# Sequence changes in a 67-residue minibinder against a Priestia GrpB family protein

The target was a GrpB family protein from Priestia.

Target sequence: MRKIVQYETKWSLLYQMEKEALLNTLKDFSVDIEHIGSTSVPGLAGSPIVDILIGVKREEDINEVRAILKNKSHVYVAEKEMFVLLKEGVPAAHYPPIMTAKNARKLIPHDARRSHVYVTVSESPYWNERINFREQLRSSERARKNMKV

Starting binder sequence: ESIVDIGLDAGFSLEMFELLLKVVLRKFAGDPRYARLRRRPGEFQARYERLLREYRERLRRRREERR

Computed backbone of the complex, before any changes:
């Protein structure tokens, strides 16, 4: 069952901490980092997991950026181009470093997940779709009320 | 919800919690209501250190419970 909670203002602060950590990890690259998903929209009920979109400015850098983000506490879901960042204290050997989307959904509980990090190319269609959707929800109470989460 | 609880619920490492404290304290440093606390660095440092000790202990207990 998907957990749906009311919006909490602390999520923007948690995103800021994630962004600062990611910028430090990726300091040798030119990237854009954005808060996306329901936690990025004040007043929207939804999943309590912070979703983060990294845009690599040069497409040729994307594989190196993904390689740097691989570590024992990050699980890569290739079908979604997404890392599940595990919470502190989740045992490092619990999950293989790469999982299918089906297995990640089945085997990684939501309460083990600190955040989701998606990696794409800045200003790509995928990037623009996610940013535009966030802005629509931020600007329209009707859009938020009609949102299926 | 205390700042320690926020970090624990978020699943932050000690390093990320320390960053969280610094960001929160920087935010307070710009707020005139808290200007008096900035003038007393020993009290500020003691509070910072207490919160870090509490977080470290809470992480340790969670690791023992997971075993």
């Amino acid at each position: 069952m998907r957990k749906i909670v009311q919006y909490e203002t602390k999520w923007s602060l948690l995103y800021q901490m994630e962004k600062e950590a990611l910028l430090n990890t990726l300091k040798d690259f030119s990237v854009d980092i954005e808060h996306i998903g329901s936690t990025s929209v004040p007043g929207l009920a939804g999943s309590p997991i912070v979703d983060i979109l990294i845009g690599v400015k040069r497409e040729e850098d994307i594989n190196e950026v993904r390689a740097i983000l691989k570590n024992k506490s990050h699980v890569y879901v290739a079908e979604k181009e997404m890392f599940v960042l595990l919470k502190e204290g989740v045992p490092a050997a619990h999950y293989p470093p790469i999982m299918t989307a089906k297995n990640a959904r089945k085997l990684i509980p939501h309460d083990a997940r600190r955040s989701h990090v998606y990696v794409t190319v800045s200003e790509s269609p995928y990037w623009n779709e996610r940013i535009n959707f966030r802005e629509q929800l931020r600007s329209s109470e009707r859009a938020r009320k009609n949102m299926k989460v | 919800e205390s700042i320690v609880d926020i970090g624990l619920d978020a699943g932050f490492s000690l390093e990320m919690f320390e960053l969280l404290l610094k960001v929160v304290l920087r935010k307070f440093a710009g707020d005139p209501r808290y200007a008096r606390l900035r003038r007393r660095p020993g009290e500020f440092q003691a509070r910072y250190e207490r919160l870090l000790r509490e977080y470290r202990e809470r992480l340790r207990r969670r690791r023992e419970e997971r075993r």

All structures, contacts and binding effects described here were computed by models; none was measured in an experiment.

## 1. L14V

Variant L14V was predicted to behave as a binder equivalent to the parent sequence, which at this point was the starting binder. The parent was kept. Binder Leu14, on helix 2, had no lasting contact with the target, and neither did the valine that replaced it. Trimming one aliphatic side chain to another at a site away from the target probably left the interface undisturbed.

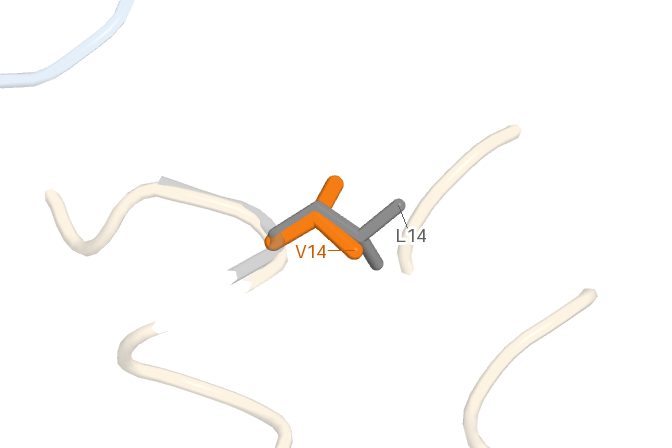
Close-up of L14V, with the old side chain in gray and the new one in orange; target residues would be blue, but none lies close enough to be drawn. Only one of the repeated predictions is pictured each time, with dashes for its possible hydrogen bonds; the description keeps to bonds found in a majority of the models.

## 2. G11A and L19R

The interaction made by the G11A and L19R double variant was predicted to lose a great deal of strength against the parent sequence, which was retained. In the parent, binder Gly11 paired backbone to backbone with target Glu88 from a loop, and binder Leu19 on helix 2 lay against target Met17 and Glu20. The double variant could not be placed reliably on the target. Arginine's charge may have suited the greasy surface of target Met17 poorly, but the two mutations were not separated.

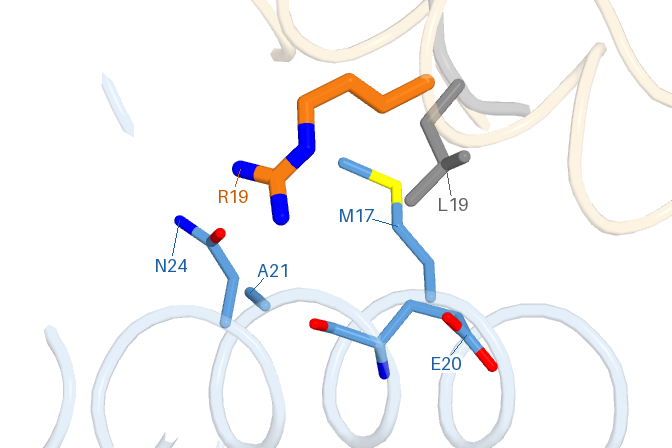
Close-up of L19R, with target Met17, Glu20, Ala21 and Asn24.

## 3. F12D and S13G

The predicted affinity of the F12D and S13G variant for the target decreased, and the parent sequence stayed in place. Binder Phe12, in the loop before helix 2, had covered target Leu14, Met17 and Arg114, while binder Ser13 made only a marginal contact with target Glu88. The model gave no trustworthy arrangement for the new pair. A likely reason is that aspartate, small and charged, could not replace the hydrophobic cover over Leu14 and Met17, although S13G may have contributed.

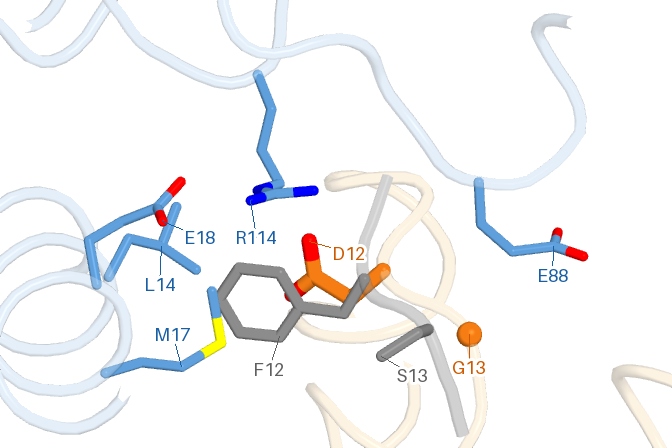
Close-up of F12D and S13G, with target Leu14, Met17, Glu18, Glu88 and Arg114.

## 4. G11S

After G11S, the binder was expected to hold on to the target more loosely than the parent sequence did, so the mutation was not carried forward. Binder Gly11 had contributed a backbone-to-backbone hydrogen bond with target Glu88. With serine there, the predicted complex was too uncertain for its contacts to be read. Glycine has no side chain, and the added bulk of serine may have been unwelcome where the two backbones met.

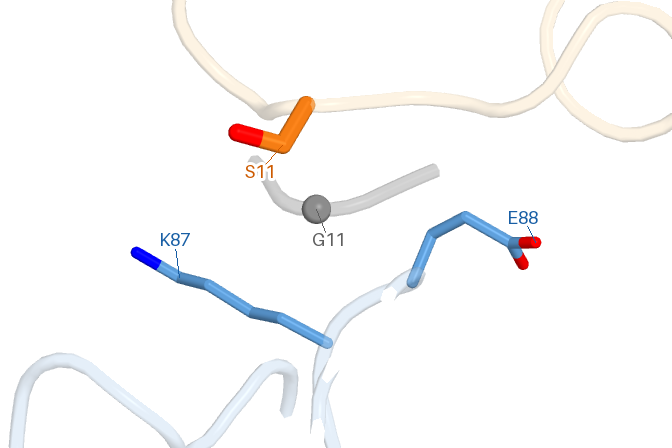
Close-up of G11S, with target Lys87 and Glu88.

## 5. E1L

Predicted binding after E1L was weaker, and the parent sequence was kept. Binder Glu1, at the start of the chain, had formed a salt bridge with target Lys10 while sitting near the like-charged target Glu8. Leucine removed both the attraction and the repulsion, and its own position was not confidently modelled. The outcome suggests that losing the attraction to Lys10 mattered more than relieving the repulsion from Glu8.

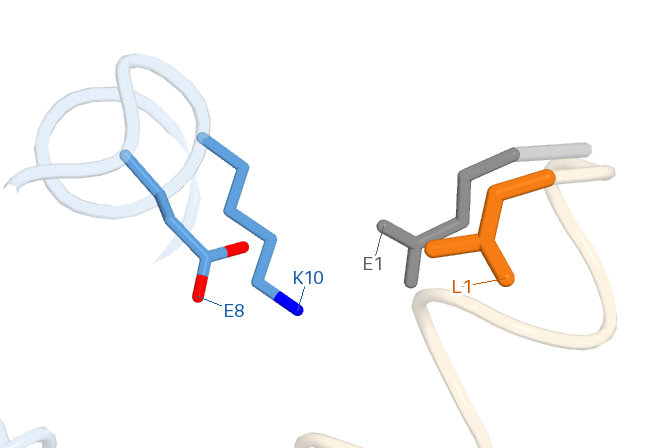
Close-up of E1L, with target Glu8 and Lys10.

## 6. S13T

Design S13T was flagged as flat for predicted affinity, and the parent sequence remained unchanged. Binder Ser13 had grazed target Glu88; the threonine grazed both Glu88 and target Arg114. Elsewhere, binder Phe12 lost its contact with Arg114, and binder Leu19 lost those with target Met17 and Glu20. The extra methyl group may have offered a little new contact while costing some nearby, with no clear net effect.

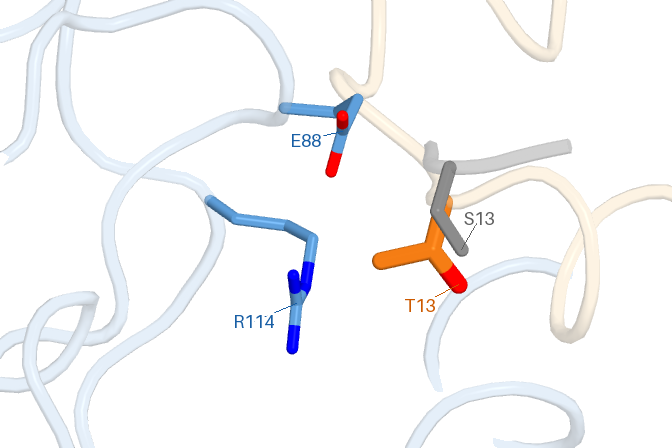
Close-up of S13T, with target Glu88 and Arg114.

## 7. L19M

Variant L19M was predicted to behave as an improved binder, and it became the new parent sequence. Binder Leu19 had rested against target Met17 and Glu20; the methionine kept the contact with Met17 but not the one with Glu20. The contact list was therefore shorter and does not itself explain the gain. Methionine's flexible, hydrophobic side chain may simply have suited Met17 well.

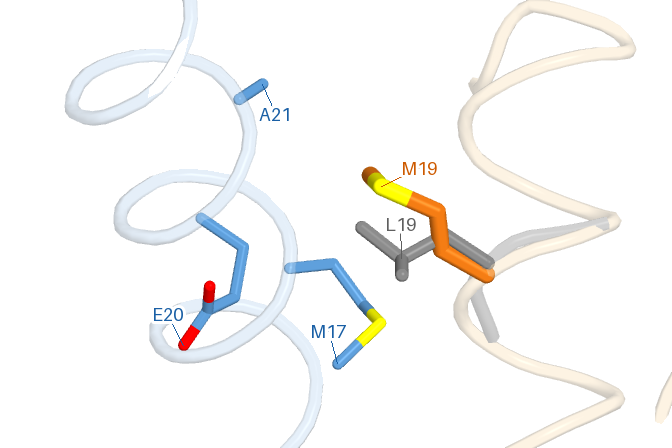
Close-up of L19M, with target Met17, Glu20 and Ala21.

## 8. R47V and R58I

The interaction made by the R47V and R58I variant was predicted to gain strength over the parent sequence, and both mutations were carried forward. Both positions lie on helix 4 of the binder, and neither touched the target steadily before or after the change. The contacts therefore offer no explanation. An indirect effect on the binder itself is possible, but which mutation mattered remains unknown.

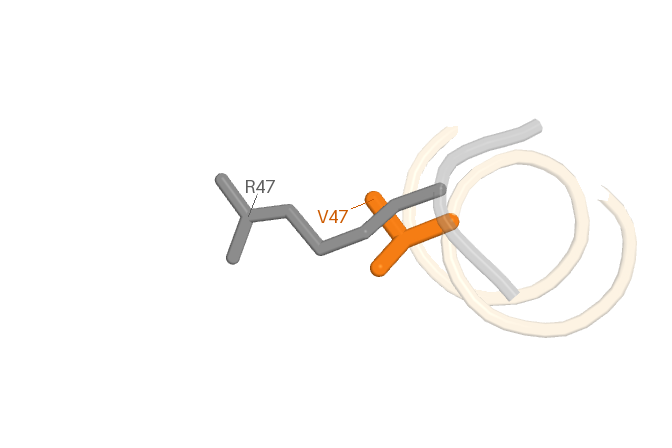
Close-up of R47V, where no target residue lies close enough to be drawn.

## 9. L20F

The L20F variant's predicted affinity for the target decreased, and the parent sequence was retained. Binder Leu20, on helix 2, had contacted target Leu13 and Met17. Phenylalanine kept both and added target Leu14, and there were gains at binder Ser13, Val23 and Arg26. Against these, binder Met16 lost target Glu18, Leu59 lost Glu88 and Arg66 lost Gly89. The larger aromatic ring may have improved its own contacts at the expense of the wider interface.

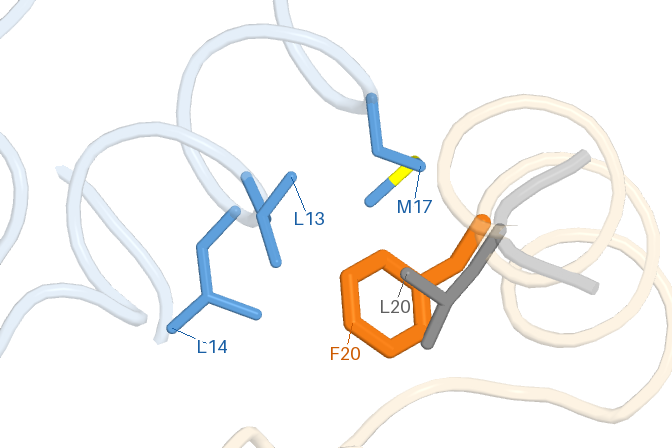
Close-up of L20F, with target Leu13, Leu14 and Met17.

## 10. M16Y

After M16Y, the binder was expected to hold on to the target far more loosely than the parent sequence did, and the mutation was dropped. Binder Met16, on helix 2, had lain against target Met17, Glu18 and Arg114. The tyrosine variant had no dependable predicted placement. A rigid aromatic ring was probably a poor substitute for a slim, flexible methionine in this part of the interface.

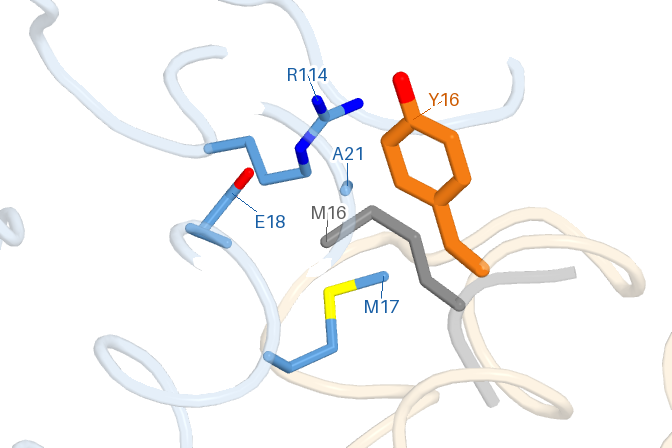
Close-up of M16Y, with target Met17, Glu18, Ala21 and Arg114.

## 11. F12L

Predicted binding after F12L was stronger, and the variant became the new parent sequence. Binder Phe12 had covered target Leu14, Met17 and Arg114; leucine kept the last two. Target Leu14 was instead contacted by binder Ile6 and Leu20, and binder Val23 reached target Gln16. Binder Met16 lost Glu18, and Arg66 lost Gly89. The smaller side chain may have let neighboring hydrophobic residues share the surface around Leu14.

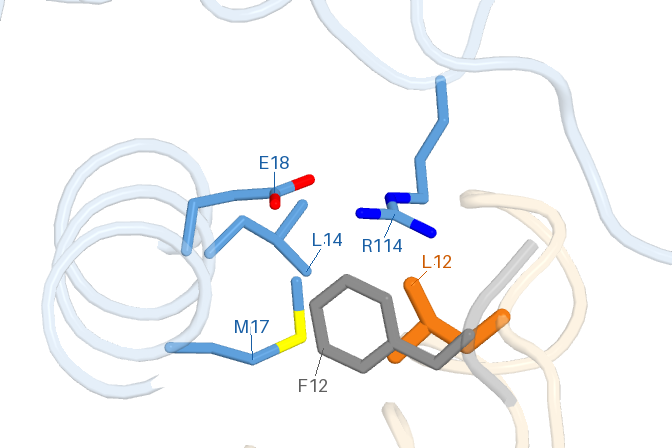
Close-up of F12L, with target Leu14, Met17, Glu18 and Arg114.

## 12. M19L

Design M19L, which restored the original residue at this position, was flagged as flat for predicted affinity, and the parent sequence kept its methionine. Binder Met19 now contacted target Met17 and Glu20; leucine held both and added target Ala21. Both side chains are hydrophobic and similar in size, which probably explains why they were interchangeable in this background, even though methionine had been favored earlier.

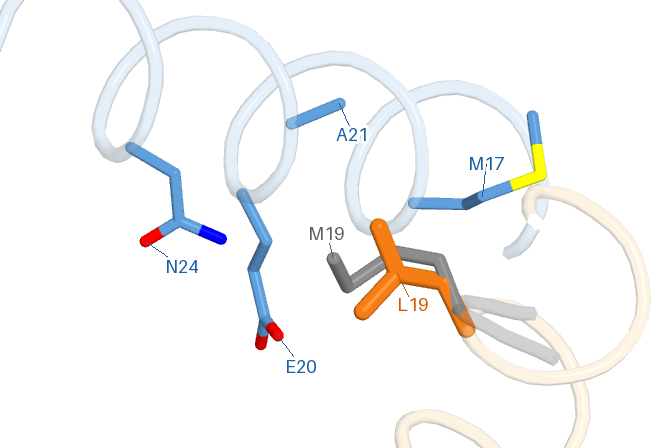
Close-up of M19L, with target Met17, Glu20, Ala21 and Asn24.

## 13. L20F

Variant L20F, retested in the newer background, was predicted to behave as a binder equivalent to the parent sequence, which was left as it was. Binder Leu20 already contacted target Leu13, Leu14 and Met17, and phenylalanine contacted the same three. Binder Met19 gained target Ala21 and Val23 gained Leu13, while Val24 lost Leu13. With leucine rather than phenylalanine at binder position 12, there may have been more room for the ring.

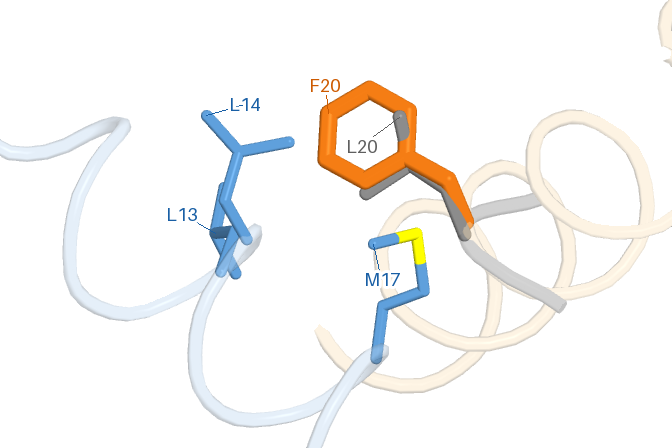
Close-up of L20F in the newer background, with target Leu13, Leu14 and Met17.

## 14. R61E

The interaction made by the R61E variant was predicted to keep the strength of the parent sequence, which was not replaced. Binder Arg61, on helix 4, had no steady contact with the target, and nor did the glutamate. The only listed change was the loss of binder Val24's contact with target Leu13. Reversing a charge probably mattered little so far from a partner.

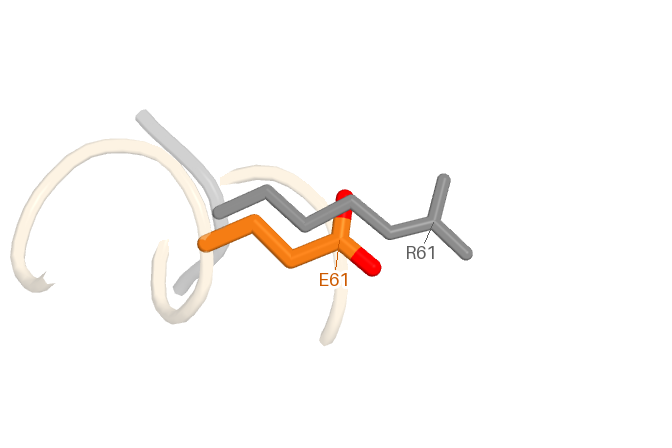
Close-up of R61E, where no target residue lies close enough to be drawn.

## 15. R26Q

The R26Q variant's predicted affinity for the target was maintained, and the parent sequence was kept. Binder Arg26, on helix 2, had formed a salt bridge with target Glu20; the uncharged glutamine made no steady contact. The lost charge pair apparently contributed little to the predicted binding.

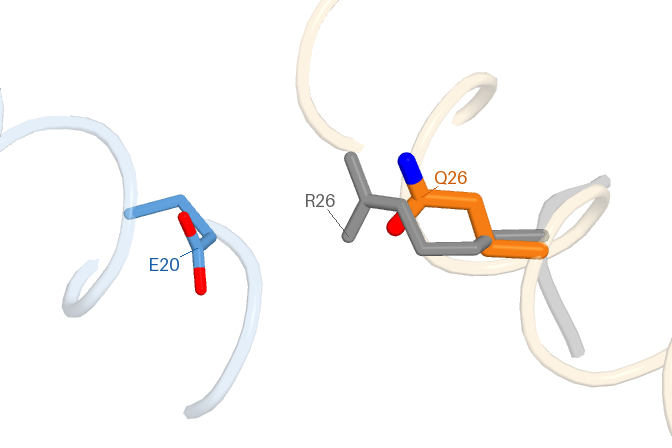
Close-up of R26Q, with target Glu20.

## 16. E1D and A10M

After E1D and A10M, the binder was expected to hold on to the target far more loosely than the parent sequence did, and neither mutation was adopted. Binder Glu1 had bridged to target Lys10, whereas the aspartate made no steady contact. Binder Ala10, on helix 1, had touched target Leu14; methionine touched Leu14 and target Trp11. Aspartate's shorter side chain may have failed to reach Lys10, but the larger residue at position 10 could equally have been at fault.

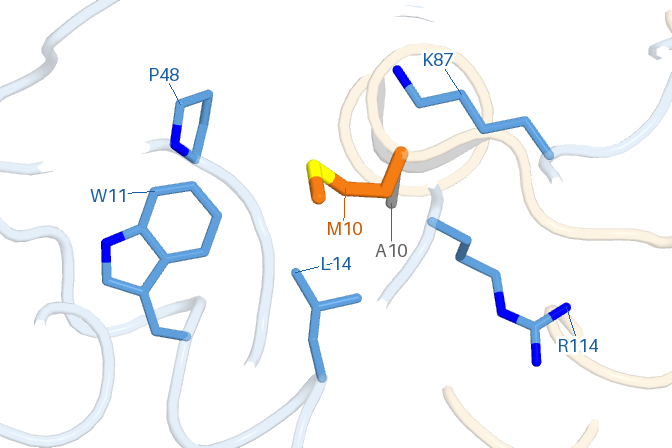
Close-up of A10M, with target Trp11, Leu14, Pro48, Lys87 and Arg114.

## Final design

The best design overall was the parent sequence left after these comparisons. It carried F12L, L19M, R47V and R58I, and was predicted to bind far better than the starting binder.

Final binder sequence: ESIVDIGLDAGLSLEMFEMLLKVVLRKFAGDPRYARLRRRPGEFQAVYERLLREYREILRRRREERR

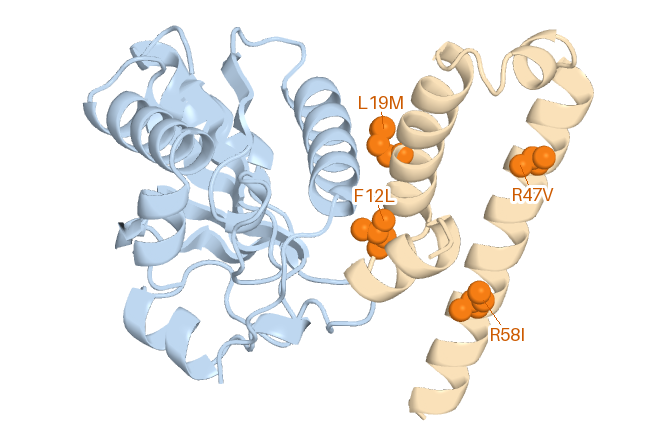
The whole final complex, with the target in pale blue, the binder in pale orange and the side chains that differ from the start shown as orange spheres.

## What this target wants from a binder

The predictions favored a hydrophobic face on the binder, centered on positions 12, 16, 19 and 20, to cover target Met17 and the neighboring Leu13 and Leu14. Position 12 favored leucine over phenylalanine, and aspartate there did badly alongside S13G. Position 16 favored methionine and tolerated tyrosine very poorly. Position 19 accepted methionine or leucine, while arginine failed only in company with G11A. Leucine was the safer choice at position 20, since phenylalanine was costly in one background and neutral in another.

Around that face, the predictions favored glycine at position 11, beside target Glu88, and glutamate at position 1, opposite target Lys10. Leucine at position 1 was unfavorable, and aspartate was doubtful because it was tested only with A10M. For the same reason, keeping a small residue at position 10 is a cautious choice rather than an established need.

Other positions were more forgiving. Threonine was tolerated at 13, glutamine at 26, valine at 14 and glutamate at 61. The gain from R47V and R58I showed that residues away from the target can also matter, though the contacts did not reveal why. What the predictions most favor avoiding is bulk at position 11, an aromatic ring at position 16 and the loss of the negative charge at position 1.